The target is a GSKIP domain-containing protein from Harpellales, possibly just one domain of it, and the binder is a nanobody.

Target sequence: MFSANDELNETIKEHLYGISTCKMIELKDGNARALLKLLEGDELLIELSEKYYRIIEIKNSNNPNLFKLNYNYESLTALLRDSSMKFQDQMYKELVSKLEKFA

Starting nanobody: EVQLVESGGGLVQPGGSLRLSCAASGYTISFLSVGWYRQAPGKGREFVAAINTDGYPFYADSVKGRFTISRDNSKNTVYLQMNSLRAEDTAVYYCAALNEGPEIRVYWGQGTQVTVSS

Folding the sequences together gives this model.
Amino acid sequence: MFSANDELNETIKEHLYGISTCKMIELKDGNARALLKLLEGDELLIELSEKYYRIIEIKNSNNPNLFKLNYNYESLTALLRDSSMKFQDQMYKELVSKLEKFA
Amino acid sequence: EVQLVESGGGLVQPGGSLRLSCAASGYTISFLSVGWYRQAPGKGREFVAAINTDGYPFYADSVKGRFTISRDNSKNTVYLQMNSLRAEDTAVYYCAALNEGPEIRVYWGQGTQVTVSS
Repeated sequence: MFSANDELNETIKEHLYGISTCKMIELKDGNARALLKLLEGDELLIELSEKYYRIIEIKNSNNPNLFKLNYNYESLTALLRDSSMKFQDQMYKELVSKLEKFA
Repeated sequence: EVQLVESGGGLVQPGGSLRLSCAASGYTISFLSVGWYRQAPGKGREFVAAINTDGYPFYADSVKGRFTISRDNSKNTVYLQMNSLRAEDTAVYYCAALNEGPEIRVYWGQGTQVTVSS
């Protein structure tokens, strides 16, 4: 069974190396939402609708201007990369670690 | 099975440019993250740059602003454009590809020499 809730949950699990916490918000309308806490501490409500990921609300941030509300990202990775410098640092560390560990 | 062949190395003066190629065979490079490492004589192998399957690039601090990594999936090749070369860039450059299937594997090329000298 591949609901939007299942898809968002699985995609978030793939990105736990670069976010602080997440909380799924159950929807019944074919969309999925989650509250993400970035490593920077900012809290964003995100939504997966159709095939796009977007920030629909900035719940807690000292610098809300950093985020693009309602912008359609083609992946959660693109959303997080654009929204979190600390996520970018973790992407780098994750890739290099794998290259060097399995060399 | 997967083979990587580097090319494009050579002798160049300081401030010059070279473009390295990493051509893959036996597997499509579009499913691989690809990185470049270099090794100078008597030193350990060091990370230079990488590009993931989504096309997002990563760079070591020592090369940011001078090197650009790119991929051309239609040619099954990854490129490293090296500008503003310095003597300390002299090394054998190795291409590495990461396959993140159920079994993580890394494949290495045999290397191409880059020499930056007057």

The site is mostly helical. It includes a hydrophobic stretch of the target (M91, Y92, L95, V96, L99 and F102), the charged K98 and E100, and a more polar patch around T77 and R81. All structures and binding outcomes here are computed, not measured. Numbering runs sequentially along each chain, with no antibody scheme. Swaps are always in the binder, and each mutant is built on and compared with the working design, the best so far.

We first evaluate Y59Q/E100Q, which is predicted to hurt binding badly. No reliable pose emerges. In CDR2, Y59 only grazed target Y92, but E100 in CDR3 formed a salt bridge with target K98. Neutral glutamine cannot keep that charge pairing, which makes it the likelier culprit.

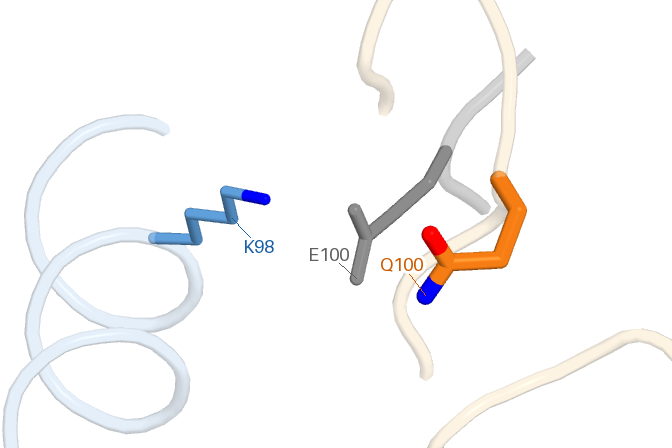
E100Q near target K98, with the mutant overlaid on the earlier pose (old side chain gray, new orange, target residues blue). Throughout, dashed lines are the polar contacts of just the one model drawn; a bond that most other predictions lack is treated as absent in the text.

In silico, N52D/I104P/V106T should raise affinity. In CDR3, V106 lay against target L99 and F102. Threonine has a similar shape but adds a hydroxyl, and T106 hydrogen-bonds to the backbone of target L99, packs against L99 and A103, and pairs backbone to backbone with F102. P104 keeps isoleucine's contact with target F102 and may stiffen the loop, while D52 in CDR2 makes no lasting contact. The swaps share the credit, and this becomes the working design.

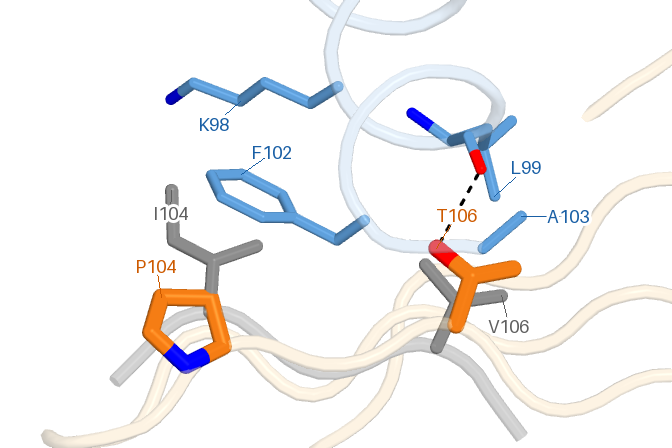
V106T and I104P with target K98, L99, F102 and A103.

With T28A/P102G, the working design is about matched in predicted binding. Neither position, in CDR1 and CDR3 respectively, holds a contact with the target before or after, so we keep the working design.

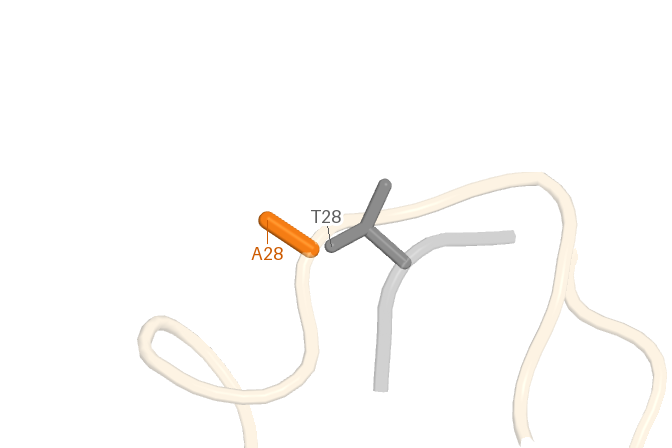
T28A, with no target residue close enough to draw.

Next is P57E/G101A, whose modelled binding is stronger than the working design's. E57 in CDR2 just brushes target R81, A101 in CDR3 makes no steady contact, and the binder's Y56 now reaches target T77. A glutamate near an arginine may help, as may altered loop flexibility, but the contacts explain little. Both swaps are carried forward.

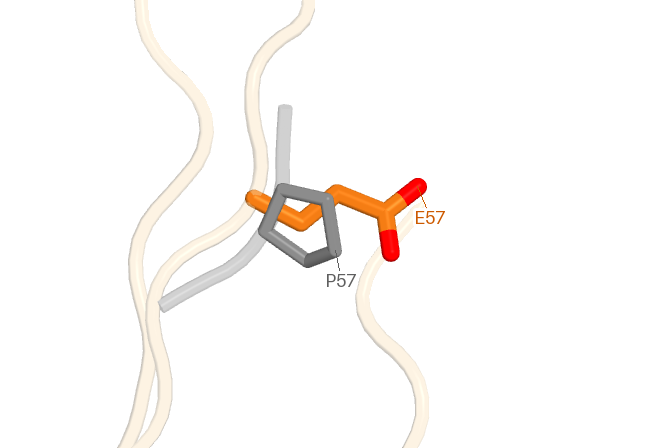
P57E, with no target residue near enough to appear.

It would seem that F58W/T106L leaves predicted affinity far lower. The complex has no convincing pose. F58 in CDR2 sat against target M91, Y92 and L95, where tryptophan may be too large, and leucine at 106 lacks threonine's hydrogen-bonding hydroxyl. Either could be responsible.

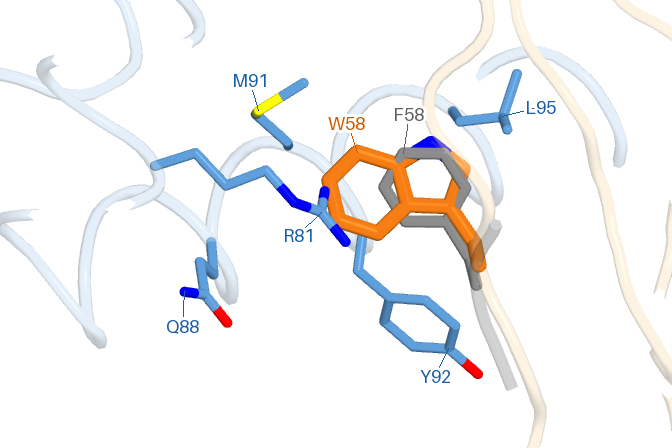
F58W with target R81, Q88, M91, Y92 and L95.

Grafting A96F/E100W onto the working design greatly loosens its modelled grip. Both CDR3 swaps add contacts: F96 presses on target L99, which alanine scarcely reached, and W100 spreads over target Y17, M91, E94, L95 and K98. But the salt bridge is gone and the pose shifts, pulling the binder's Y56 off target T77 and M91 and its Y37 off target E100. Even a new salt bridge from binder D52 to target R81 does not compensate.

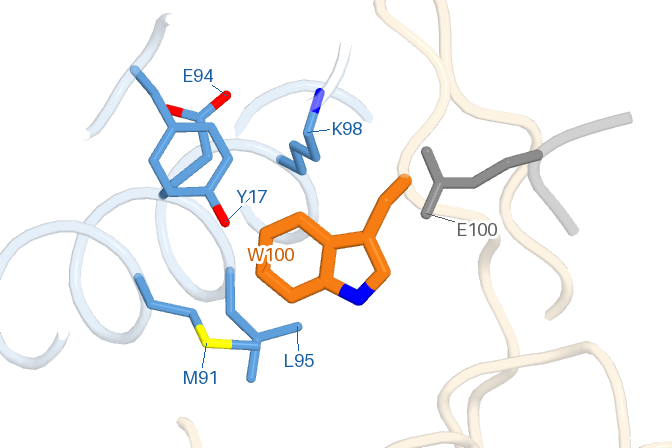
E100W with target Y17, M91, E94, L95 and K98, the old binder overlaid on the new pose.

Evaluated next, S33T/D52N is predicted to help binding. In CDR1, S33 hardly reached target L95 and L99, whereas threonine, with its extra methyl, packs against both. The binder's F47 and A50 also settle onto target L95. Position 52 returns to asparagine and stays at the fringe of target M91 and L95, so tighter packing around the leucines is the plausible explanation. This becomes the working design.

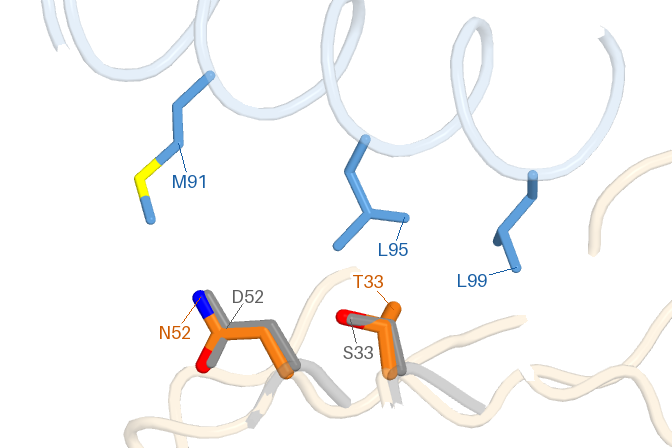
S33T and D52N with target M91, L95 and L99.

By computation, D54T/P104R should lower affinity sharply. No dependable pose is found. D54 in CDR2 had no stable contact, while P104 rested on target F102. A long, charged arginine may suit that aromatic surface poorly, especially with target K98 nearby.

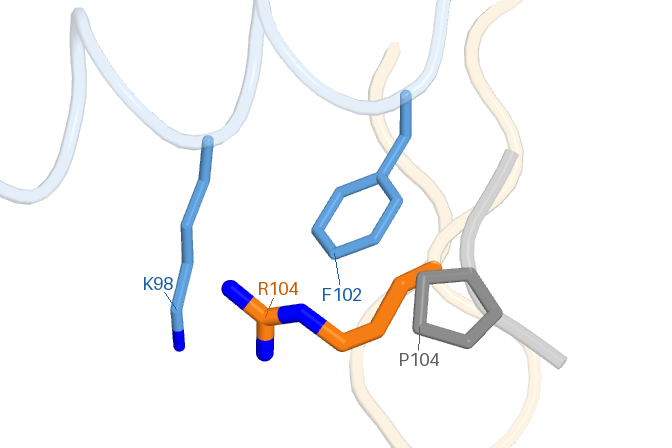
P104R near target K98 and F102, overlaid on the earlier pose.

Against A50P/L98M, the working design remains by far the better predicted binder. The mutant cannot be placed with confidence. A50 in CDR2 touched target L95, and L98 in CDR3 lay against target K98 and F102. Proline could distort the strand at 50, and flexible methionine may fit less snugly than leucine.

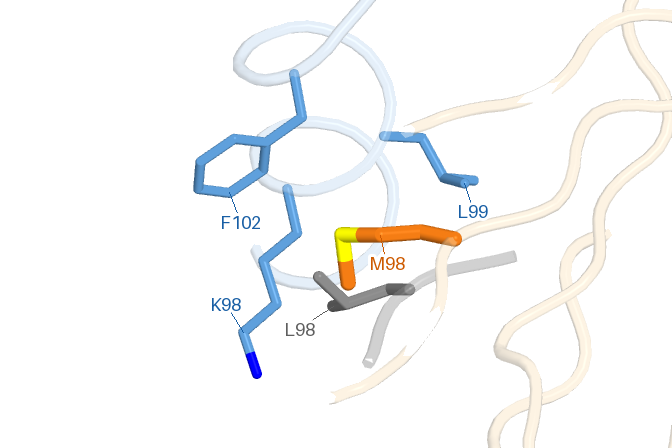
L98M with target K98, L99 and F102.

For T33S/Y56F/T106V, computed binding is much weaker than the working design's. S33 retreats from target L95 and L99, and the binder's F47 and A50 lose L95 too. V106 still packs and keeps its backbone pairing with target F102, but loses the hydrogen bond to target L99. F56 retains tyrosine's contacts with target T77, R81 and M91 and adds A78. The visible losses point to the threonines, though the missing tyrosine hydroxyl may also matter.

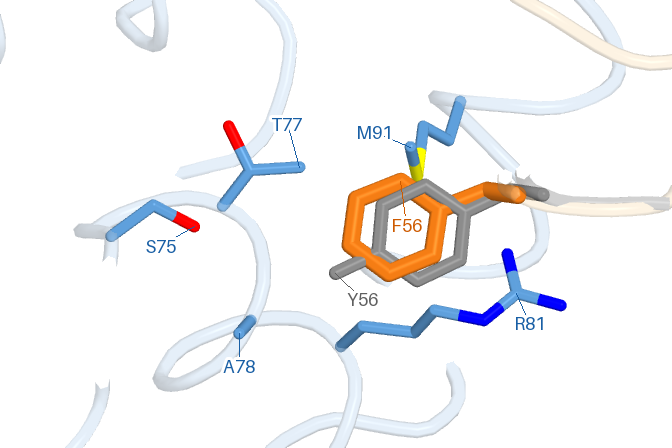
Y56F with target S75, T77, A78, R81 and M91.

Y56E/E100K appears to leave predicted affinity far lower. No credible pose remains. Glutamate at 56 might complement target R81, but it gives up the ring that covered target T77, R81 and M91. Lysine at 100 replaces an attraction to target K98 with a likely repulsion.

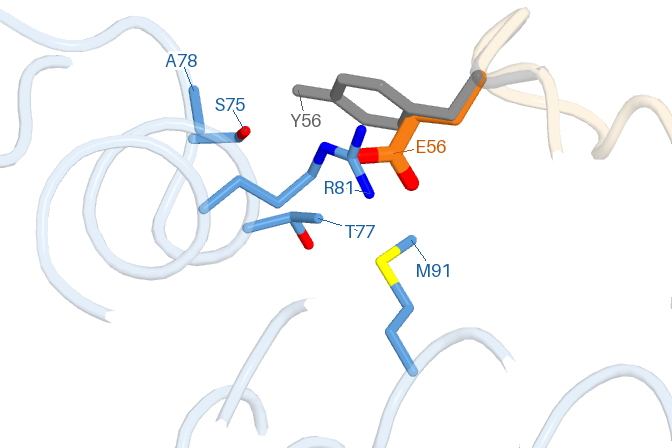
Y56E near target S75, T77, A78, R81 and M91, overlaid on the earlier pose.

Putting T33L/Y56G/F58L into the working design weakens its modelled hold severely. L58 reaches the same target residues as phenylalanine, and L33 adds target K98, but the binder's F47 and A50 lose target L95, perhaps crowded out. G56 has no side chain and only skims target R81. New hydrogen bonds, from binder D54 to target T77 and from the E57 backbone to target R81, seem a poor exchange for the lost packing.

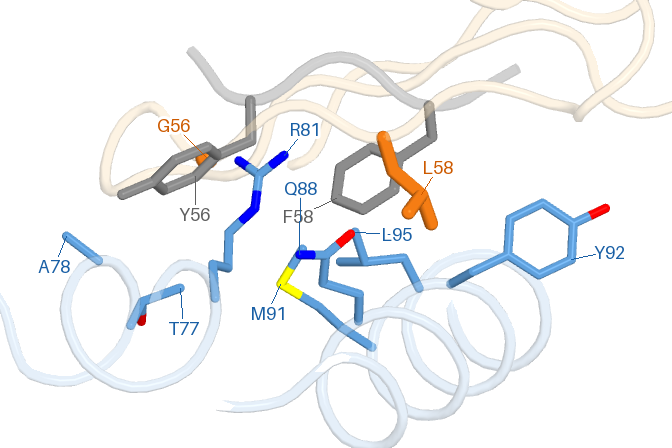
F58L and Y56G with target residues including T77, R81, M91, Y92 and L95.

When A50V/Y56S is evaluated, it hurts predicted binding. S56 hydrogen-bonds to target R81 but is too short to cover T77 and M91. The bulkier V50 meets target L99 instead of L95. Although the binder's N52 gains target L95, its T33 and F47 lose it, and its Y37 loses target L99. Both swaps plausibly disturb a close fit.

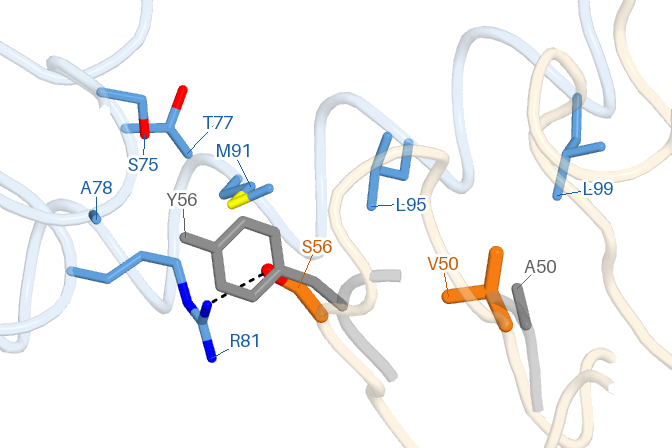
Y56S and A50V with target residues including T77, R81, M91, L95 and L99.

In the model, Y56R/P104V should cut affinity steeply. There is no trustworthy pose to inspect. Arginine at 56 would put a positive charge beside target R81. Valine removes the proline on target F102, but isoleucine also made that contact, so position 56 is the stronger suspect.

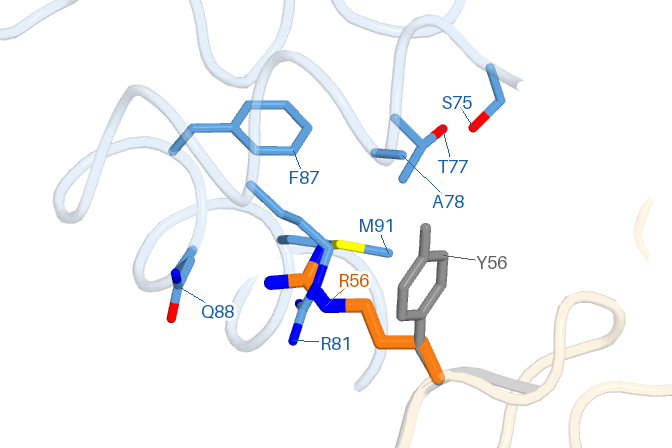
Y56R near target residues including T77, R81 and M91, overlaid on the earlier pose.

Y56E/P104L is predicted to fall far behind the working design. It too lacks a settled pose. This time binder E100 is intact and position 104 stays hydrophobic, which suggests that an opposite charge near target R81 cannot replace the ring at 56. Losing the proline may contribute as well.

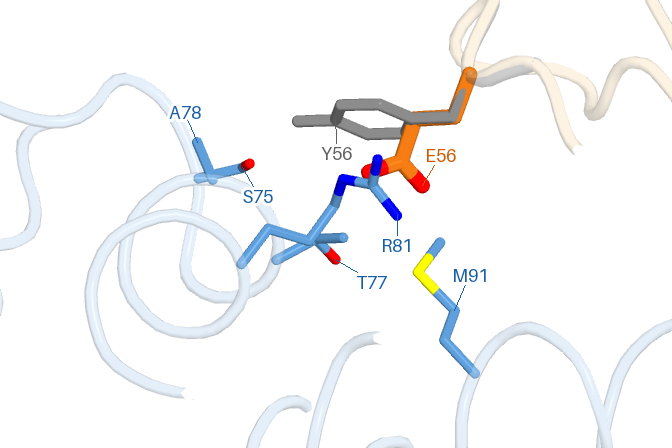
Y56E overlaid on the earlier pose, beside target S75, T77, A78, R81 and M91.

The computed binding of Y56L/Y59F/P104S is much weaker than the working design's. Its pose is unresolved. Leucine lacks tyrosine's flat face for target R81, and serine offers target F102 little nonpolar surface. Y59 was only marginally in touch with target Y92, so its swap probably matters least.

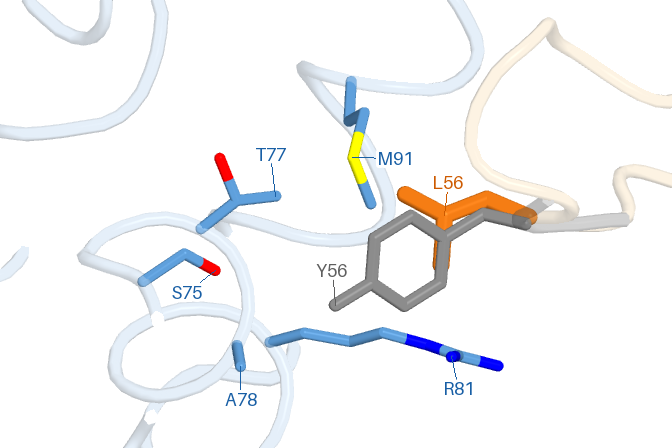
Y56L with target S75, T77, A78, R81 and M91.

The best design overall carries S33T/P57E/G101A/I104P/V106T. It is predicted to bind far better than the starting nanobody, with a confidently modelled interface.

Final nanobody: EVQLVESGGGLVQPGGSLRLSCAASGYTISFLTVGWYRQAPGKGREFVAAINTDGYEFYADSVKGRFTISRDNSKNTVYLQMNSLRAEDTAVYYCAALNEAPEPRTYWGQGTQVTVSS

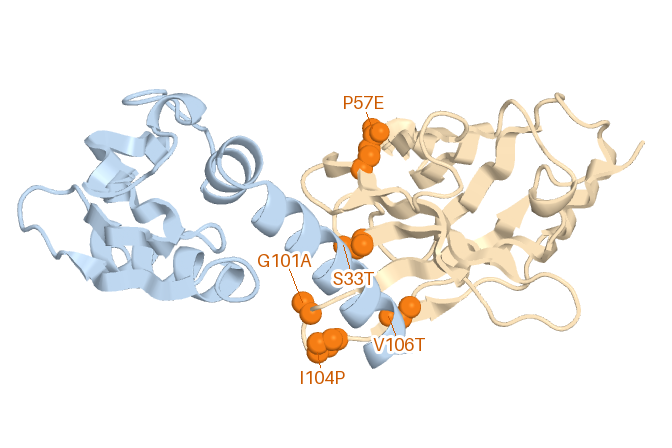
The whole final complex, with the target pale blue, the binder pale orange and the side chains that differ from the start as orange spheres.

For this target, the predictions favor close, modestly sized packing around its L95 and L99, supplied by threonine at binder position 33 and alanine at 50. Binder aromatics surround this core: framework Y37 meets target L99 and hydrogen-bonds to target E100, framework F47 covers target Y92, L95 and V96, F58 covers target M91, Y92 and L95, and Y56 spans target T77, R81 and M91. In CDR3, they favor glutamate at 100 for target K98, leucine at 98 and proline at 104 against target F102, and threonine at 106 to hydrogen-bond with the target backbone.

The predictions argue against removing the negative charge at binder position 100, replacing Y56 or P104, and adding bulk at 33, 50, 58 or 96. Every mutant combines swaps, so each single-position preference remains an inference.